# Designing a minibinder for a Hymenobacter ABC system middle component

Target sequence: MAQPNDKYLFNNTAIGLVGILSTLQKSNGIDIANFLLISPLLLHAETLKFLRTPNVRIRSIEEFLVKSPKTFINFPDRYESLLSMSFNCLTIAIEAGYLILNNNFVYPTEKLLKYKFHSKLGLRANELTKAAAKLAHLLAANSNTLYLNLRINL

Starting minibinder, 68 residues: MATRDEVIKRIKKLKKEFDKTIREVVELLRKGASKEEIDKRIRKLVKIKQQELESWRELIKIIKKESQ

In silico complex, binder last:
Amino acid sequence: MAQPNDKYLFNNTAIGLVGILSTLQKSNGIDIANFLLISPLLLHAETLKFLRTPNVRIRSIEEFLVKSPKTFINFPDRYESLLSMSFNCLTIAIEAGYLILNNNFVYPTEKLLKYKFHSKLGLRANELTKAAAKLAHLLAANSNTLYLNLRINL
Amino acid sequence: MATRDEVIKRIKKLKKEFDKTIREVVELLRKGASKEEIDKRIRKLVKIKQQELESWRELIKIIKKESQ
């Protein structure tokens, strides 16, 4: 069995949707700028591995930088490469009734809050949902603070 | 009363504008521009994508009529 390239797996819109929706499901709304950070963080193999680990706690972006420094290597490139997909996922999610965009914030709908991610979505989907709550907590931080810290590691 | 070709041309123009604005956001991020400048471009990307979606809906309606 040929192993797919990790970039192909992380560029899949369906996997991107799972990551985004599972993160938004665990939030009370996310600034659109922070929403765009979901995919470059969650679809990065080393970052996902760190975030999905049981008992890992991250209270701040600064702690995240220290505990998972590989997360921030080449971050602007990952951000650029996934930005279009993130907007496509946003559009699909809004049209499907899972998200709404209001005053620069992306909110989960009742449909999303009641949605149950099924195990048959595959191993990648299960990994993403395990990481989602930790990421949602981190992305509740002020977007100026998050973006400032992302630029420091450039 | 847009034609199929007019809608396709509009979608292509919107995709070009989207790509240009993506590059502006990334450039602003890399040079340490203010969050306000980045947010302005992000809002522009939202608007472009909404317009692209509306154009896609229009194209689908035209294709459905042509298949009947």

The target is the middle component of a three component ABC system from Hymenobacter. Its mostly helical site has a nonpolar patch, including Ile32, Leu36, Leu83, Phe87 and Leu101, bordered by polar residues such as Asp31, Glu80, Asn88 and Glu95. The binder meets it with two helices and their connecting loop.

All structures and binding outcomes here come from computation, and none has been measured. Each candidate carries one substitution and is compared with the working design, the best so far.

## Around the loop and its flanking helices

Problem: Binder Leu29, in the first helix, rests against the target's Tyr79, Tyr147 and Arg151. What does L29G do?

Solution: The candidate ranks far worse and has no reliable placement on the target. Glycine removes the packing side chain and may also loosen the helix.

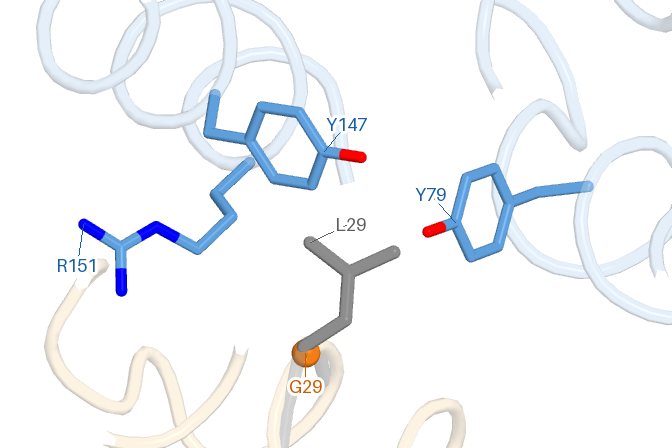
L29G overlaid on the earlier pose, with the old side chain gray, the new residue orange, and target Tyr79, Tyr147 and Arg151 blue. The close-ups each come from a single predicted structure, whose polar contacts are dashed; the text goes by what most predictions agree on, which may be fewer bonds.

Problem: Earlier in that helix, Phe18 lies against target Ser84 and Phe87. How does F18M fare?

Solution: The predicted effect is strongly negative, leaving the binding geometry uncertain. Flexible methionine probably cannot replace the broad, rigid face of the ring.

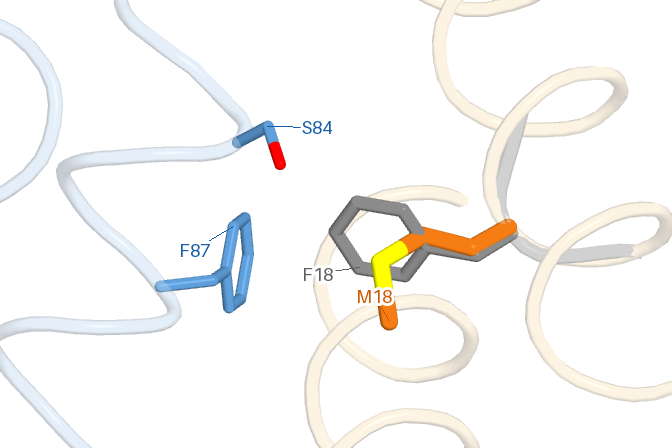
F18M on the earlier pose, beside target Ser84 and Phe87.

Problem: Ile42, in the binder's second helix, touches target Ile32, Ala33 and Leu36. What follows from I42V?

Solution: It is predicted to weaken binding greatly, and no dependable complex emerges. Valine is only one carbon smaller, which suggests that this patch needs close filling.

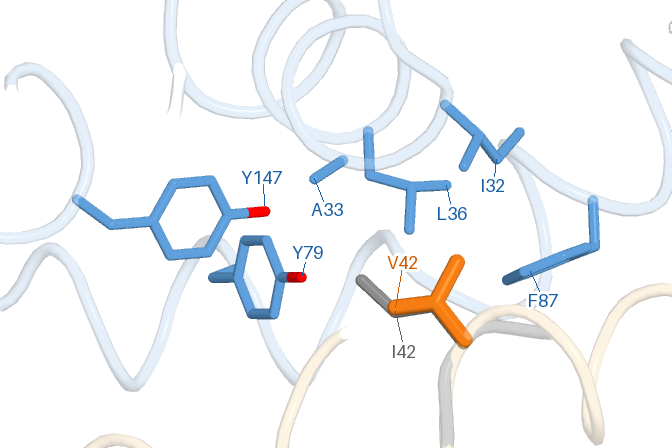
I42V on the earlier pose, near target Ile32, Ala33 and Leu36.

Problem: The binder's own Ala33, in the loop, hydrogen-bonds through its backbone to target Arg151. What happens with A33W?

Solution: This candidate ranks worse, with its position unresolved. Tryptophan has the same backbone groups, so its bulk may be what disturbs the loop.

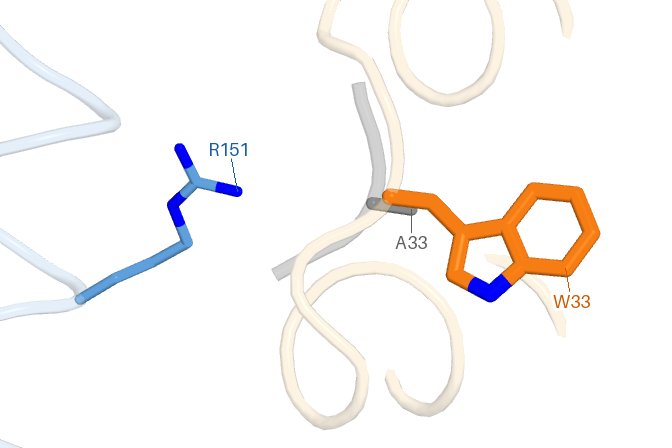
A33W on the earlier pose, beside target Arg151.

Problem: Arg30, in the binder's first helix, touches target Pro76 and forms salt bridges with Asp77 and Glu80. How does R30A compare?

Solution: It ranks far worse and cannot be placed with confidence. Losing a positive charge opposite an acidic patch is the likely cause.

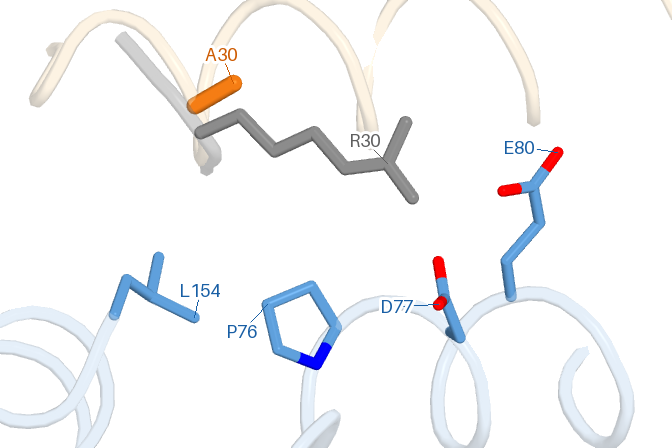
R30A on the earlier pose, near target Pro76, Asp77 and Glu80.

## Along the second helix

Problem: Binder Val46 nestles against target Ile32, Phe87 and Leu101. What is the effect of V46M?

Solution: The predicted effect is negative, and the pose is uncertain. Methionine is also nonpolar but may be too long for this space.

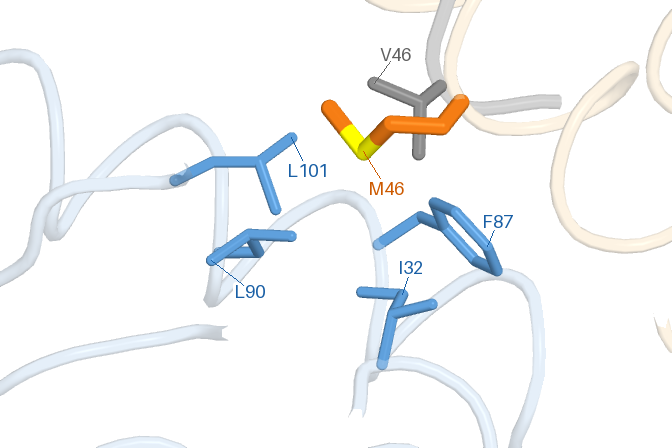
V46M with target Ile32, Phe87, Leu90 and Leu101.

Problem: Binder Lys35 hydrogen-bonds to target Ser143 and lies along Asn144 and Tyr147. Where does K35L rank?

Solution: It ranks far worse, without a trustworthy pose. Leucine lacks the charged, hydrogen-bonding tip that this polar edge seems to need.

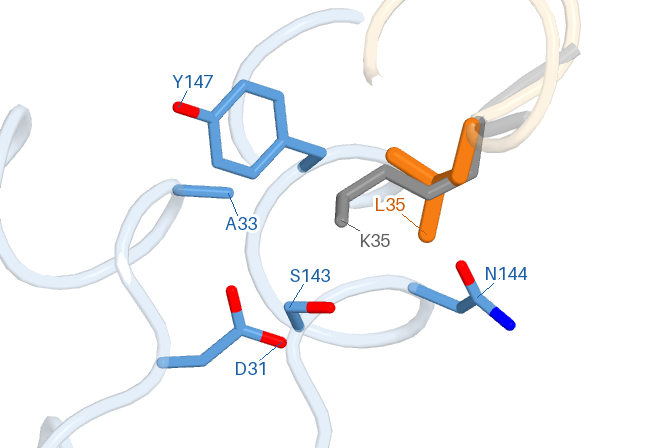
K35L on the earlier pose, near target Ser143, Asn144 and Tyr147.

Problem: Binder Lys49 donates a hydrogen bond to target Asn88. What does K49A change?

Solution: Binding is predicted to weaken sharply, and the arrangement of the chains is unclear. Alanine presumably leaves Asn88 without its partner.

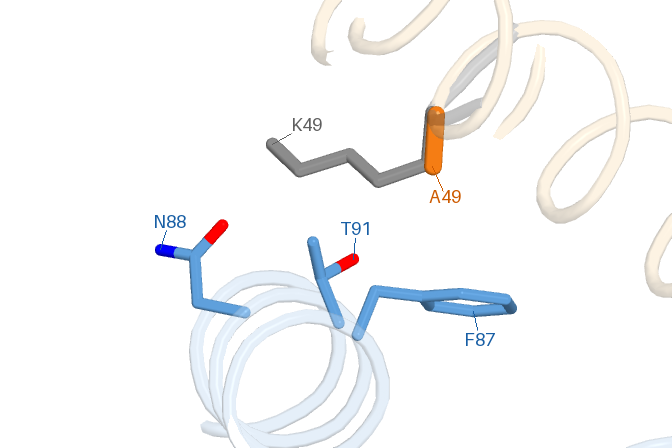
K49A on the earlier pose, near target Phe87, Asn88 and Thr91.

Problem: V46T puts a hydroxyl on the binder where Val46 meets target Ile32, Phe87 and Leu101. What results?

Solution: The candidate ranks far worse, with no convincing placement. Threonine resembles valine in shape, so burying a polar group is the probable cost. Together with V46M, this suggests that the position needs to be both compact and nonpolar.

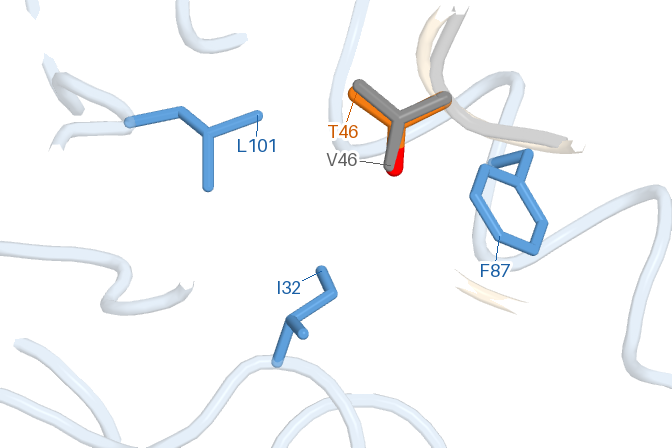
V46T on the earlier pose, among target Ile32, Phe87 and Leu101.

## Facing the target's helix from Glu80 to Phe87

Problem: Leu45, in the binder's second helix, leans on target Phe87. How does L45F fare?

Solution: Its predicted effect is strongly negative, and no reliable pose is found. A bulky ring may crowd Phe87.

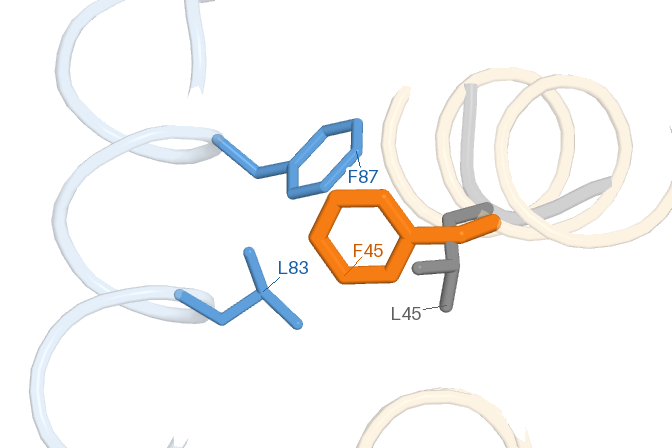
L45F on the earlier pose, beside target Leu83 and Phe87.

Problem: The working design is still the starting sequence, whose first helix sets Ile22 against target Leu83. What does I22V do?

Solution: It ranks better and becomes the working design. Val22 still touches Leu83, so the contacts do not explain the gain.

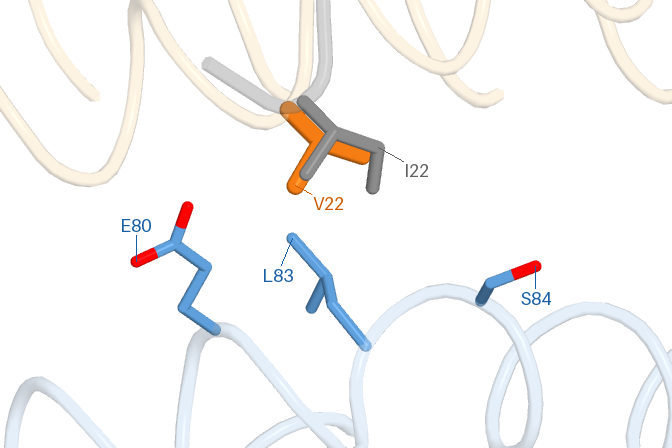
I22V with target Glu80, Leu83 and Ser84.

Problem: L45T places a small polar side chain where binder Leu45 meets target Phe87. How does it compare?

Solution: It is predicted to strengthen binding greatly and is carried forward. Thr45 stays against Phe87 while the binder shifts. Binder Val22 now reaches Phe87, Lys35 forms a salt bridge with target Asp31, and Asp39 touches target Asn104. In exchange, binder Arg30 loses target Asp77, and Lys35 loses its bond to Ser143 and its contact with Asn144. Given the result with phenylalanine, less bulk here may let the whole binder settle more favorably.

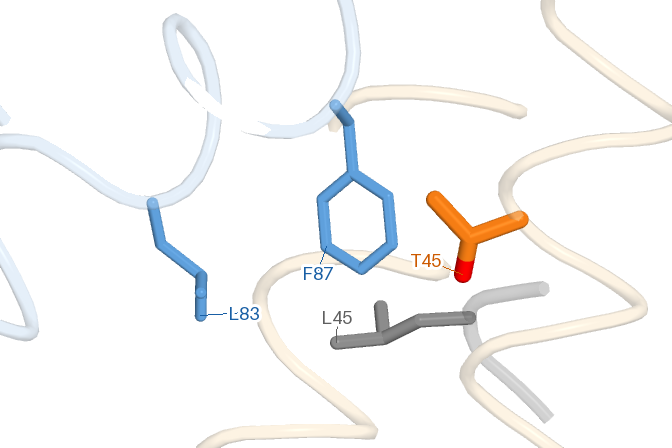
L45T with target Leu83 and Phe87.

Problem: Val26, in the binder's first helix, sits against target Glu80. What follows from V26H?

Solution: The candidate ranks far worse, and its placement becomes doubtful. Histidine could in principle pair with glutamate, but its ring probably lacks room here.

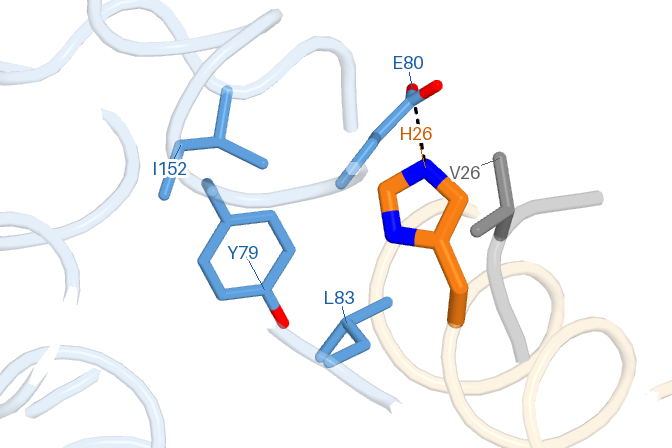
V26H with target Tyr79, Glu80 and Leu83.

## Around the rim of the site

Problem: Asp39, in the binder's second helix, touches target Asn104 and lies near the similarly charged target Asp31. What does D39L do?

Solution: The predicted effect is positive, and the substitution is kept. Leu39 only grazes target Ile32, Ala33 and Asn104, so relief of charge repulsion is a likelier reason than its own packing. Nearby, binder Lys35 trades its Asp31 salt bridge for hydrogen bonds to target Ser143 and Asn144 and contact with Leu154.

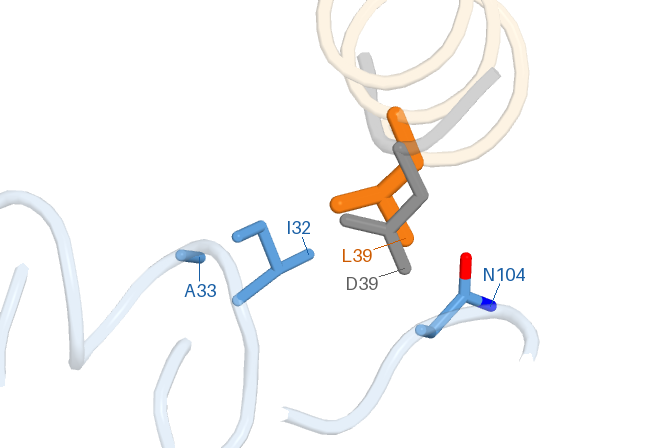
D39L with target Ile32, Ala33 and Asn104.

Problem: Binder Leu29 now rests on target Tyr79 and Ile152. Where does L29W rank?

Solution: It ranks far worse. Trp29 spreads across target Phe75, Pro76, Tyr79, Tyr147 and Arg151, but binder Lys35 and Ile38 lose target Leu154. Lys35 also gives up Asn144 while regaining Asp31. The large ring appears to make its contacts at the expense of the neighboring fit.

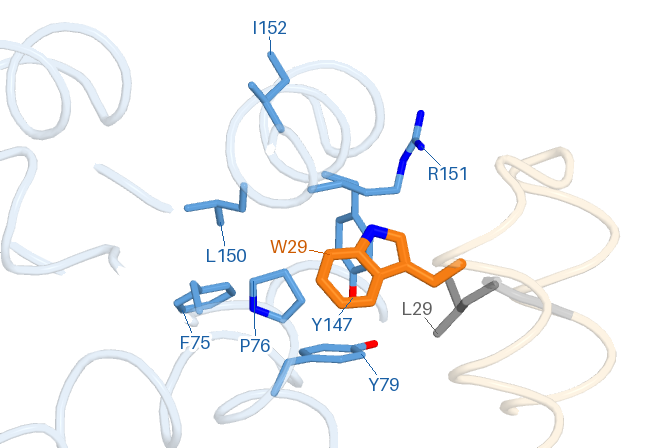
L29W with target Phe75, Pro76, Tyr79, Tyr147 and Arg151.

Problem: Binder Lys49 still bonds to target Asn88 and now also touches Thr91. What happens with K49W?

Solution: This substitution is predicted to weaken binding substantially. Trp49 meets target Phe87, Leu90 and Leu101 and hydrogen-bonds to Thr91, but the Asn88 bond is gone. The binder shifts, taking Val22 off target Phe87, and Lys35 and Ile38 off target Leu154. As with alanine, losing lysine's polar tip may matter, and added bulk does not compensate.

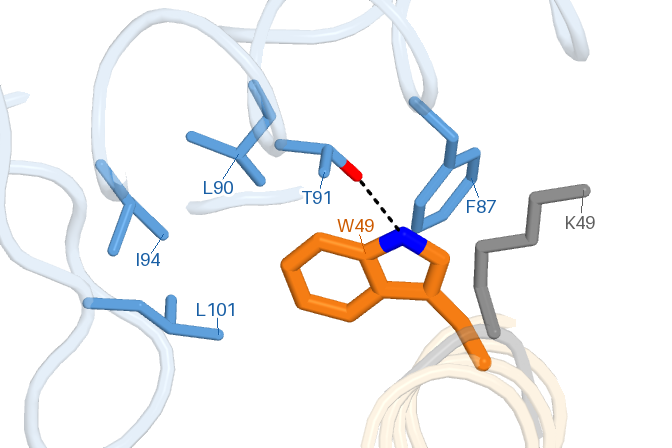
K49W, with the old binder overlaid on the new pose, near target Phe87, Leu90, Thr91 and Leu101.

Problem: Farther along the binder's second helix, Leu53 contacts target Glu95. How does L53Y fare?

Solution: The ranking is essentially unchanged, so the working design keeps leucine. Tyr53 touches target Thr91 as well as Glu95, suggesting room for a ring but little benefit from it.

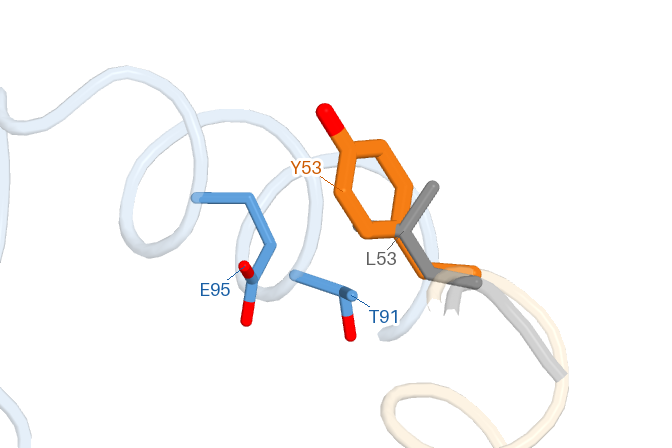
L53Y with target Thr91 and Glu95.

Problem: Gly32, in the binder's loop, just brushes target Asn153. What is the effect of G32S?

Solution: The predicted effect is strongly negative, although Ser32 gains a hydrogen bond to Asn153. The contacts do not account for this. The loop may need a backbone shape that glycine adopts more easily.

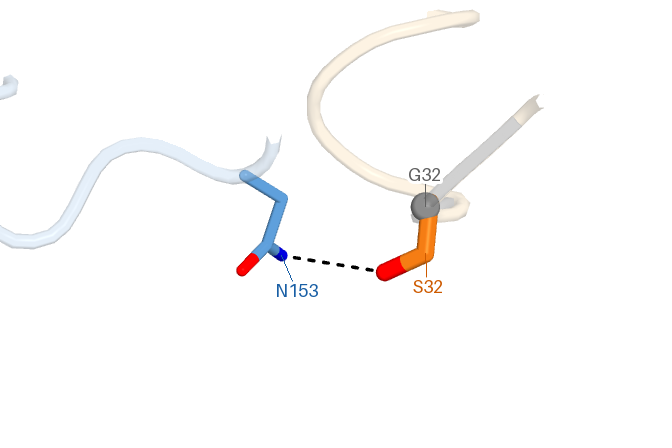
G32S beside target Asn153.

Problem: Glu54, in the binder's second helix, has no consistent contact with the target. What does the charge reversal E54R do?

Solution: The candidate ranks better and becomes the working design. Arg54 lies against target Glu95 and forms a salt bridge with it. Binder Gln50 also gains a hydrogen bond to Glu95, and Leu53 reaches target Ile92. Complementary charge probably draws this end of the helix into place.

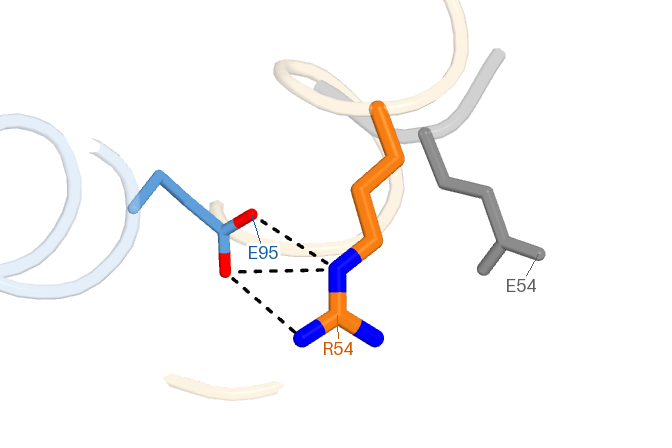
E54R beside target Glu95.

## The whole interface

The best design overall combines I22V, L45T, D39L and E54R. It ranks far better than the start, and its interface is predicted with confidence.

Final sequence: MATRDEVIKRIKKLKKEFDKTVREVVELLRKGASKEEILKRIRKTVKIKQQELRSWRELIKIIKKESQ

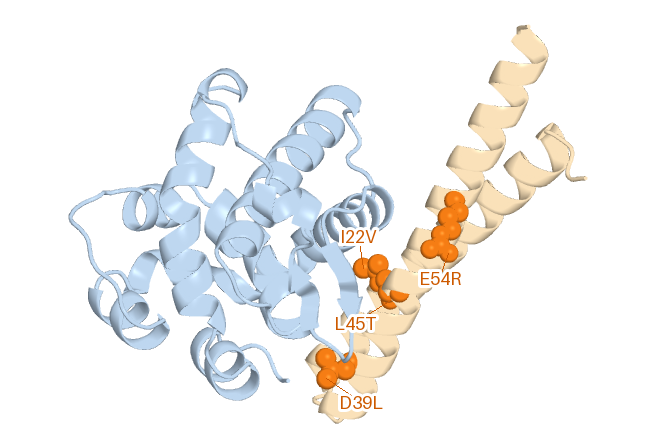
The final complex, with the target pale blue, the binder pale orange, and side chains that differ from the start as orange spheres.

At the center of the site, the predictions favor closely sized side chains around target Phe87: aromatic Phe18, isoleucine at binder position 42, and compact, nonpolar Val46. Smaller residues are preferred at Val22 and Thr45, yet trimming Ile42 is costly, so size has to be judged position by position. Toward the loop, they favor modest Val26 against target Glu80 and medium-sized Leu29 against target Tyr79, with Gly32 and Ala33 in the binder's loop itself.

At the rim, the predictions favor long, positively charged side chains: Arg30 for target Glu80, Lys35 for target Ser143 and Asn144, Lys49 for target Asn88, and Arg54, alongside the untested Arg57, for target Glu95. On the binder, they argue against acidic residues at 39 and 54, a hydroxyl or a longer chain at 46, and rings at 26, 29, 33, 45 and 49, even where a ring would touch more of the target.